User: An arginine juts from a loop of my target, beside a proline and an asparagine that begin a helix. The protein is the CRISPR-associated endoribonuclease Cas2 from Desulfobacterales, and the binder is a nanobody.

Target: MPRKNTYIISYDISKDRQRARAANTIKDYGIRVQKSVFECRVRPNAFLELMAKLEKIIDPKTDSVLGYLVCEACFKRKQAIGQNTVLEEEDFFVI

Starting nanobody: QVKLEESGGGLVQAGGSLRLSCAASGSTSSLFYMGWFRQAPGKEREFVADIYLDDGDTYYADSVKGRFTIYRDNYKNTVYLQMNSLKPEDTAVYYCNAIDEETFRPYWGQGTQVTVSS

Structure prediction before any mutation:
């Protein structure tokens, strides 16, 4: 598998239609882990593409998107409480 | 601050070869990633190939696999794109990209024109 980085994407988008479009766009790159937070494991080129797509969707006067590059060791030490705990790739499969 | 300078573009017949260079200068010590993108007239910029600067891990767009090779010079903060078996659809402005791991700031070059005649 080609090397990838881990990105956390969080957004605050006011209008429902635009928020749905943003979420649907990010799903091609990663997994939703909270209502407005995604974990994306992609190379930097794909992350740049994603951010460019989101810029076209949001209203910069009212909306924001944050992307964080997370080191792999730090990401693996994540802890979770409550519903929808940390997802691994096998957590995506329904058998 | 990082400055990227592309070179090596030009006019070539289909089936020919070119080598593009991208030299990074300035505050380059925290660059971790460099890549090539291209933009043809009337199209959006598209990914071509990239490389991680520490371990040399590479990735290629499907349209260029087996024809293009990206590699780096260990001592000059320079990456190369060897383009073989060129096709008219490879005609585009080719842009170098670099990313700094301390700021996650992308840098872009001015671009170099590649024109492949049939």
């Amino acid at each position: 598998m080609p090397r990838k980085n881990t990105y956390i994407i969080s957004y605050d988008i006011s209008k429902d239609r635009q928020r749905a479009r943003a979420a649907n766009t990010i799903k091609d790159y990663g997994i939703r882990v909270q209502k407005s937070v995604f974990e994306c494991r992609v190379r930097p080129n794909a992350f740049l593409e994603l951010m460019a797509k989101l810029e076209k969707i949001i209203d910069p006067k009212t909306d924001s998107v944050l992307g964080y590059l997370v080191c792999e060791a730090c990401f693996k030490r994540k802890q979770a409480i409550g519903q929808n705990t940390v997802l691994e790739e096998e957590d995506f499969f329904v058998i | 601050q990082v400055k990227l300078e592309e070179s090596g573009g030009g006019l070539v017949q289909a089936g020919g070869s070119l080598r593009l260079s991208c030299a990074a200068s300035g505050s380059t010590s925290s660059l971790f990633y460099m890549g090539w993108f291209r933009q043809a007239p009337g199209k959006e910029r598209e990914f071509v190939a990239d490389i991680y600067l520490d371990d040399g891990d590479t990735y290629y767009a499907d349209s260029v696999k087996g024809r293009f090779t990206i590699y780096r010079d260990n001592y000059k903060n320079t990456v190369y794109l060897q383009m073989n078996s060129l096709k008219p659809e490879d005609t585009a402005v080719y842009y170098c990209n670099a990313i700094d791991e301390e700021t996650f700031r992308p840098y872009w070059g001015q671009g170099t024109q590649v024109t492949v005649s049939s």

How should I read comparisons between designs?

Model: Every structure and outcome here is computed, with no assay behind it. Each design is compared with the parent, the best so far. Numbering runs sequentially along each chain, without an antibody scheme. Mutations are always in the nanobody, whose CDR2 loop faces that arginine, target R43.

User: Y33 in CDR1 rests on target P44 and hydrogen-bonds to the backbone of target N45. Give me a call on Y33I: keep, cut, or indifferent?

Model: Keep; predicted binding improves, making this the parent. I33 retains P44 but gives up the hydrogen bond. The nanobody's F32 and Y52 lose some contacts, while its framework gains target E49, K53 and K56. A smaller side chain may let the framework settle against that helix.

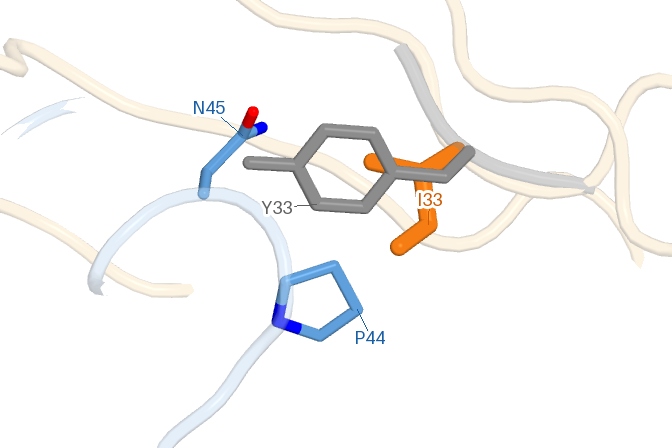
Y33I by target P44 and N45, with the old side chain overlaid in gray, the new in orange and target residues in blue. The close-ups each come from a single predicted structure, whose polar contacts are dashed; the text goes by what most predictions agree on, which may be fewer bonds.

User: F104 in CDR3 touches target L69. With F104Y, would binding suffer?

Model: No, it is predicted to improve, so Y104 joins the parent. Tyrosine keeps L69 and also reaches target P44, probably filling the space between them better.

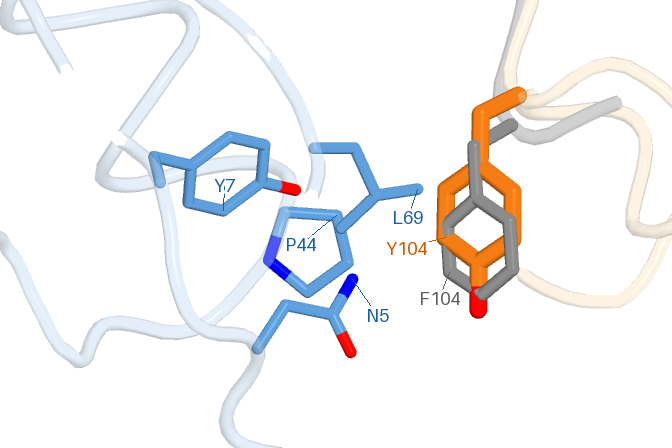
F104Y with target N5, Y7, P44 and L69.

User: Evaluate Y104E, which replaces that ring between target P44 and L69.

Model: It probably underperforms the parent by far. Glutamate hydrogen-bonds to target N5 and Y7 and packs against Y7 and L69, but loses P44. Polar bonds seemingly cannot repay swapping a ring for a charge on this partly hydrophobic patch.

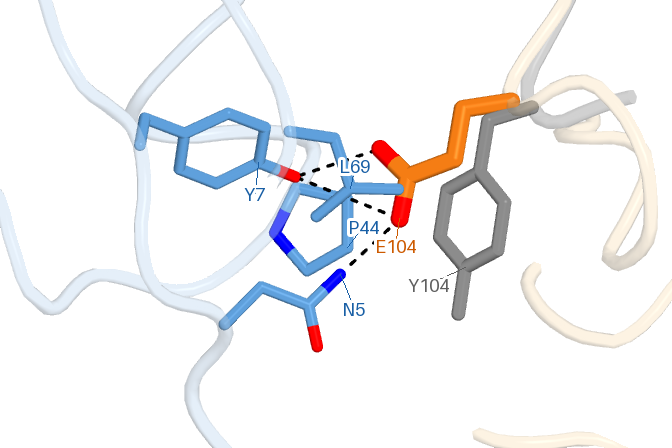
Y104E with target N5, Y7, P44 and L69.

User: N97 in CDR3 hydrogen-bonds to target N45. Is N97R likely to hurt?

Model: Yes, it likely hurts badly. No reliable complex emerges, so the contacts are unknown. A long, charged side chain may be a poor substitute for the short amide.

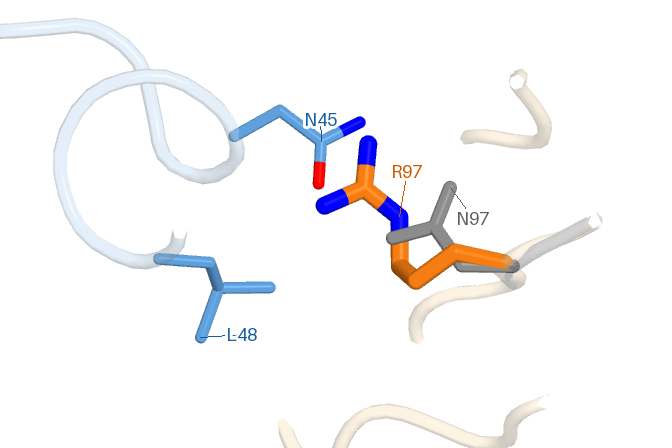
N97R overlaid on the parent's pose, by target N45 and L48.

User: D50 in CDR2 forms a salt bridge with target R43 and a hydrogen bond with target N45. Predict the effect of D50Y on complex formation.

Model: It is predicted to be strongly disfavoured, with no trustworthy placement of the nanobody. Tyrosine removes the charge that pairs with R43, and its bulk may crowd the site.

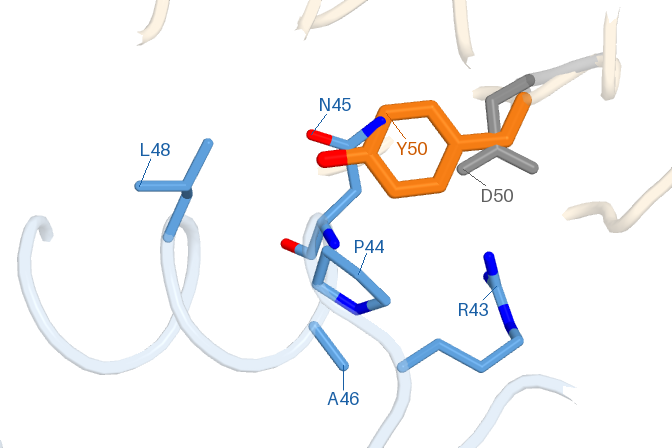
D50Y overlaid on the parent's pose, by target R43, P44 and N45.

User: D50 holds target R43 and N45, D55 pairs with target R3, and Y104 touches target P44 and L69. Does D50E+D55E+Y104H outperform the parent?

Model: No, they are predicted to perform alike, and the parent stays. Both glutamates preserve the aspartates' bonds. H104 keeps only L69, and the nanobody's I99 loses target L48. Retaining the acids and a ring may suffice, though gains and losses could cancel.

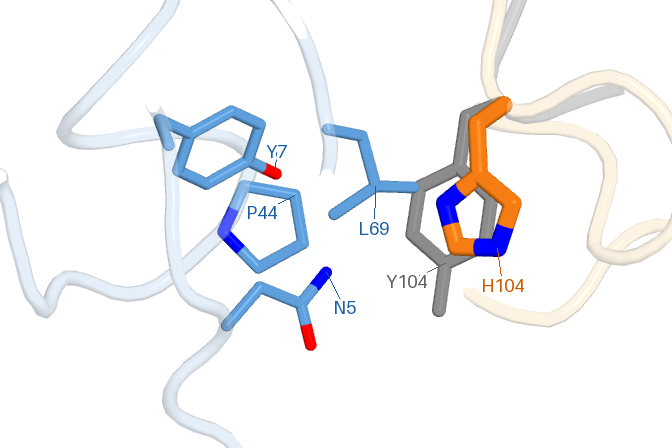
Y104H with target N5, Y7, P44 and L69.

User: Y59 in CDR2 lies against target R43. Keep or cut Y59Q?

Model: Cut; predicted binding worsens. Glutamine still touches R43, and the nanobody's Y52 and D57 gain contacts there, while I99 loses target L48. An aromatic face probably suits arginine's flat, charged tip better than an amide does.

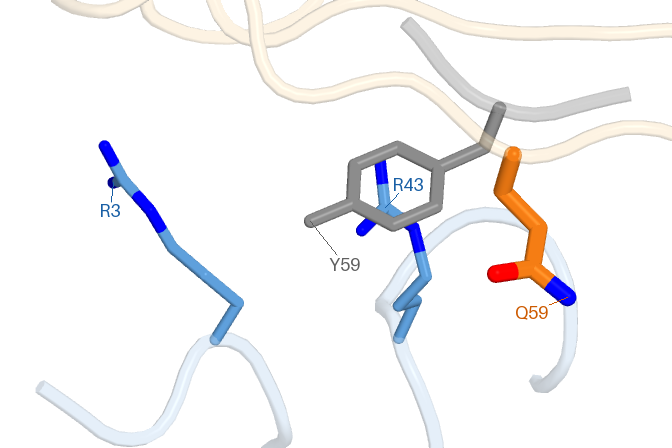
Y59Q with target R3 and R43.

User: D50 bonds to target R43 and N45, D54 pairs with target R3, and Y59 touches R43. Would binding suffer with D50I+D54G+Y59Q?

Model: Yes, it is expected to suffer severely, and the docking becomes uncertain. Y59Q alone does less harm, so removing acids that face the arginines probably adds to the damage.

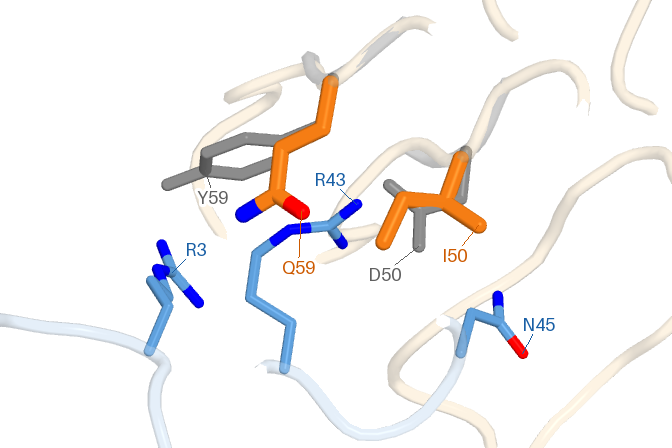
Y59Q and D50I overlaid on the parent's pose, by target R3, R43 and N45.

User: I99 in CDR3 sits against target P44 and L48. How does I99L compare?

Model: It probably underperforms the parent. Leucine touches the same residues, and the nanobody's Y104 even gains a hydrogen bond to target N5. The contacts don't explain the drop.

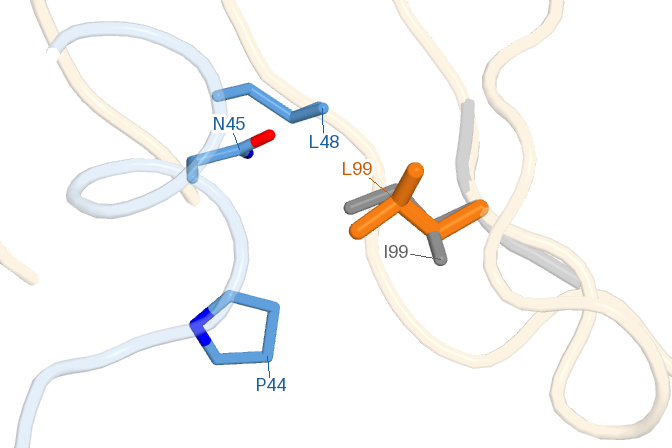
I99L with target P44, N45 and L48.

User: I33 touches target P44, Y59 target R43, and N97 bonds to target N45. Is I33V+Y59E+N97H likely to hurt?

Model: Yes, it likely hurts a great deal, leaving no dependable binding mode. The design trims a hydrophobic side chain, removes a ring and replaces an amide, so no single mutation can be blamed.

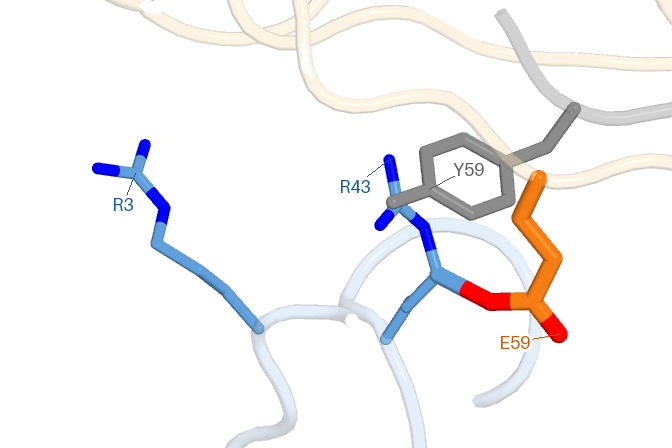
Y59E with target R3 and R43.

User: F32 in CDR1 grazes target P44, D55 pairs with target R3, and N97 bonds to target N45. What do you predict for F32Y+D55E+N97W?

Model: Complex formation is predicted to be disfavoured. Y32 only brushes target N5 and P44, and E55 hardly reaches R3. W97 packs against target N45 and L48, but neither it nor the nanobody's D50 hydrogen-bonds to N45, and some framework contacts go. Bulk can apparently fit here, perhaps at the cost of polar pairing.

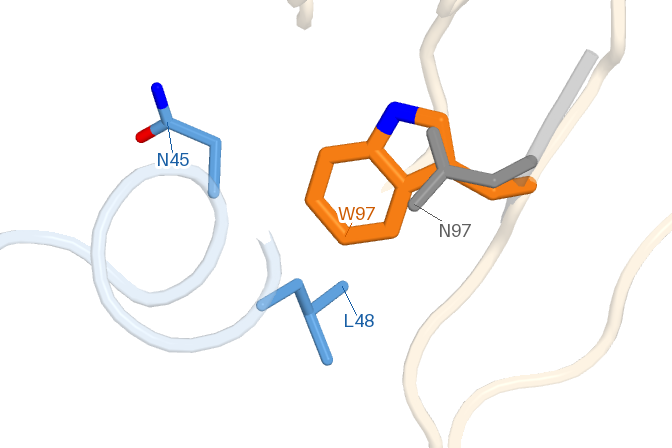
N97W with target N45 and L48.

User: Does Y59R, replacing the ring against target R43, outperform the parent?

Model: No, it is predicted to underperform by a wide margin. R59 touches target R43 and A46, bringing positive charges together. That repulsion plausibly explains why it fares worse than glutamine, despite neighbouring nanobody residues gaining contacts with R43.

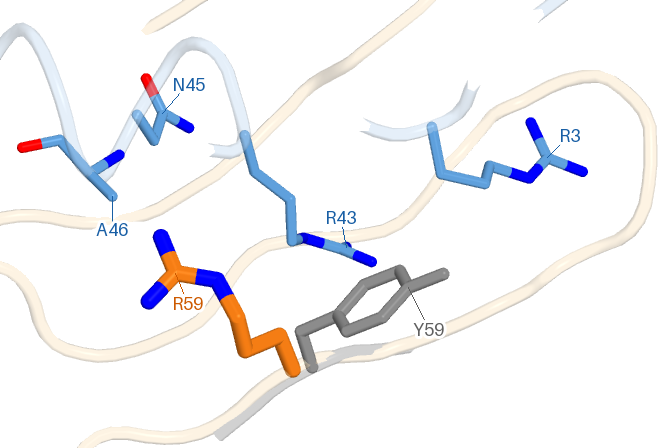
Y59R with target R3, R43, N45 and A46.

User: Y104 spans target P44 and L69. What is your call on Y104L?

Model: Cut; predicted binding worsens. Leucine keeps only L69. The nanobody's F32 and Y52 pick up P44, but framework contacts with target E49, K53 and K56 are lost. Hydrophobicity alone seems not to replace a flat ring.

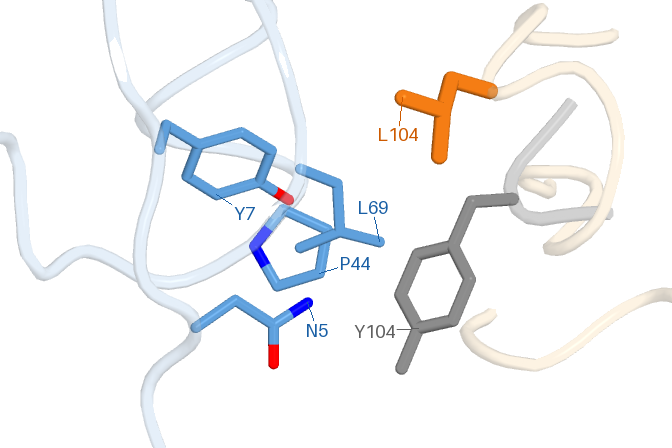
Y104L with target N5, Y7, P44 and L69.

User: D57 in CDR2 now just skims target R3, while D100 and E101 in CDR3 have no lasting target contact. Would binding suffer with D57E+D100E+E101R?

Model: No, it is predicted to improve, and all three mutations enter the parent. E57 forms a salt bridge with R3, while E100 and R101 still make no stable contact. The nanobody's Y52 gains a hydrogen bond to target R43, and I99 loses target L48. Glutamate's longer reach is a plausible cause, but it is not tested alone.

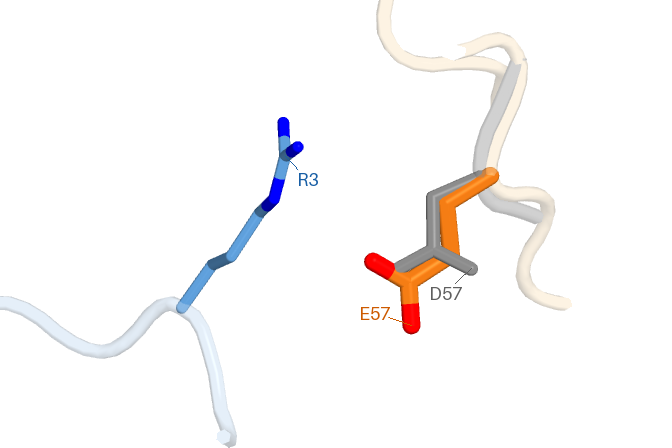
D57E with target R3.

User: Y52 in CDR2 rests on target R3 and bonds to R43. N97 bonds to target N45, and Y104 now touches target N5, P44 and L69. Evaluate Y52T+N97S+Y104S.

Model: It probably falls far below the parent, and no convincing complex forms in the model. All three side chains shrink, which may leave too little surface against the target.

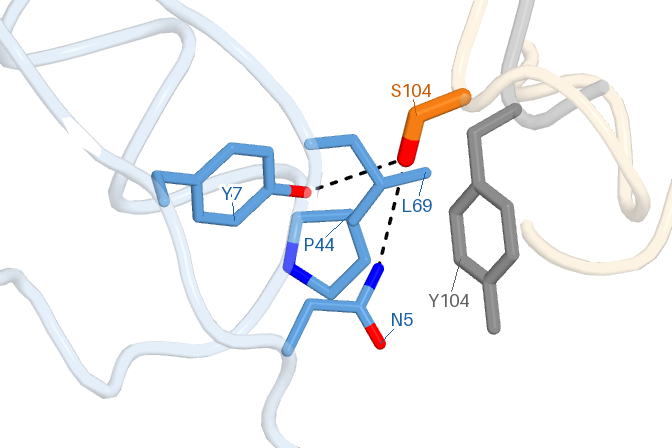
Y104S with target N5, Y7, P44 and L69.

User: Y52 contacts target R3 and R43, I99 target P44, and P106 in CDR3 target L48. Is Y52D+I99Y+P106H likely to hurt?

Model: Yes, it likely hurts greatly, and the nanobody's position is unresolved. An extra acid near the arginines does not rescue this combination. Losing Y52's ring or crowding the P44 and L48 surface could each contribute.

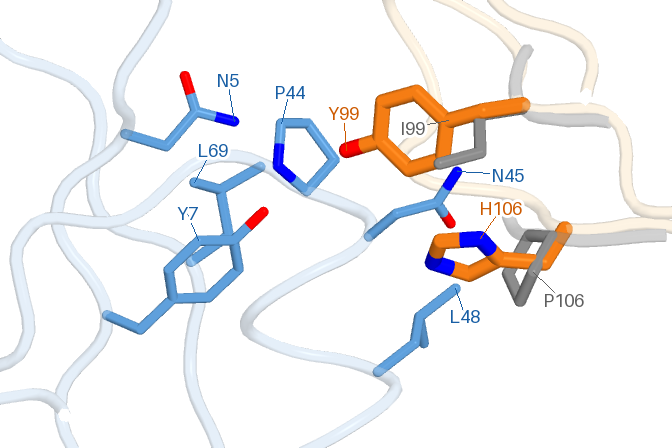
P106H and I99Y overlaid on the parent's pose, by target P44, N45 and L48.

User: Y52 meets target R3 and R43, Y59 lies on R43, and I99 on target P44. Predict the outcome of Y52F+Y59W+I99S.

Model: Complex formation is predicted to be heavily disfavoured, without a credible pose. Both CDR2 positions stay aromatic, but F52 lacks a hydroxyl, W59 is larger and S99 offers little hydrophobic surface. Their effects cannot be separated.

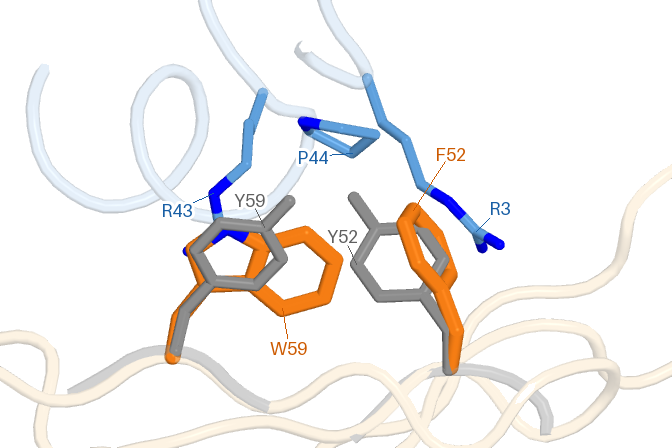
Y52F and Y59W overlaid on the parent's pose, by target R3, R43 and P44.

User: Does Y59G, removing the side chain that lies on target R43, beat the parent?

Model: No, it is predicted to underperform. Glycine scarcely meets R43. The nanobody's E57 gains a salt bridge there, and Y52 trades its hydrogen bond to R43 for packing and a bond to target R3's backbone. These adjustments apparently cannot replace the ring.

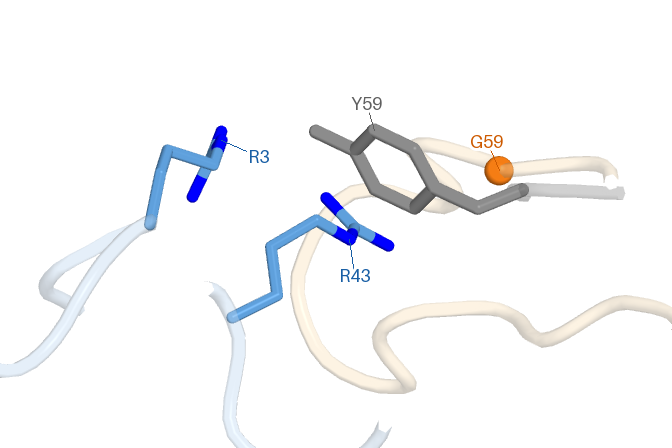
Y59G with target R3 and R43.

User: D50 still bonds to target R43 and N45. Keep or cut D50Y in this parent?

Model: Cut; predicted binding worsens sharply, again with no reliable complex. The updated parent seems just as dependent on a compact acid here.

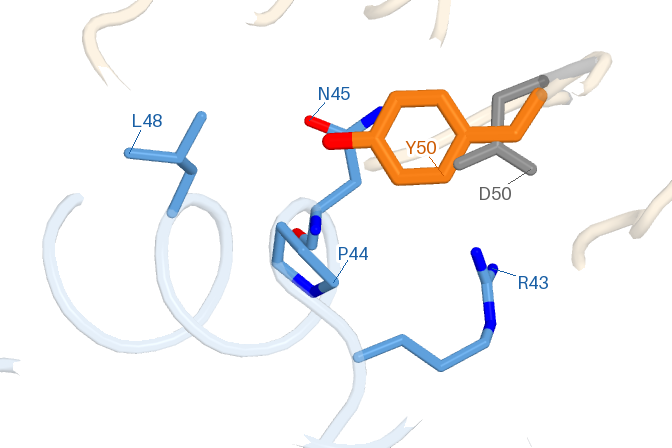
D50Y overlaid on the parent's pose, by target R43, P44, N45 and L48.

User: Which design is best overall?

Model: The one carrying Y33I+D57E+D100E+E101R+F104Y. It is predicted to bind far better than the start, with a confidently modelled interface.

Final nanobody: QVKLEESGGGLVQAGGSLRLSCAASGSTSSLFIMGWFRQAPGKEREFVADIYLDDGETYYADSVKGRFTIYRDNYKNTVYLQMNSLKPEDTAVYYCNAIERETYRPYWGQGTQVTVSS

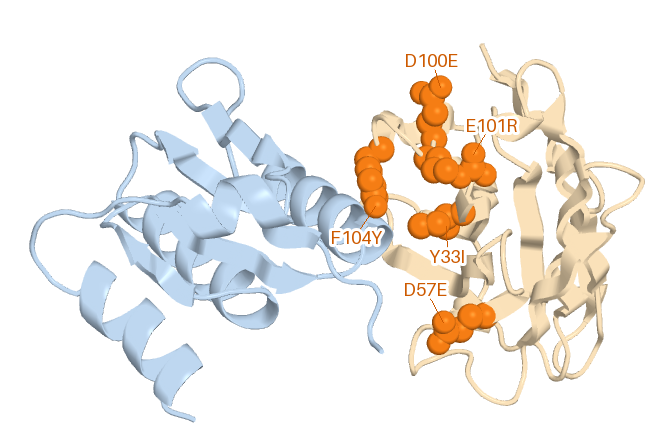
The final complex, with the target pale blue, the nanobody pale orange and changed side chains as orange spheres.

User: What does this target want from a binder?

Model: The predictions favour acids and tyrosines around target R3 and R43. Nanobody position 50 suits an acid that pairs with R43, while D54, D55 and E57 meet R3, and Y52 and Y59 lie along the arginines. Target N45 is best served by hydrogen bonds from positions 50 and 97, with asparagine at 97.

Around target P44, L48 and L69, the predictions favour isoleucine at 33 and 99 and a ring at 104, preferably tyrosine. The nanobody's P106 covers L48, and its framework residues F37, E44 and F47 line the target helix.

They disfavour tyrosine at 50, arginine at 59 or 97, leucine at 99, and losing the ring at 59 or 104, even when new hydrogen bonds appear.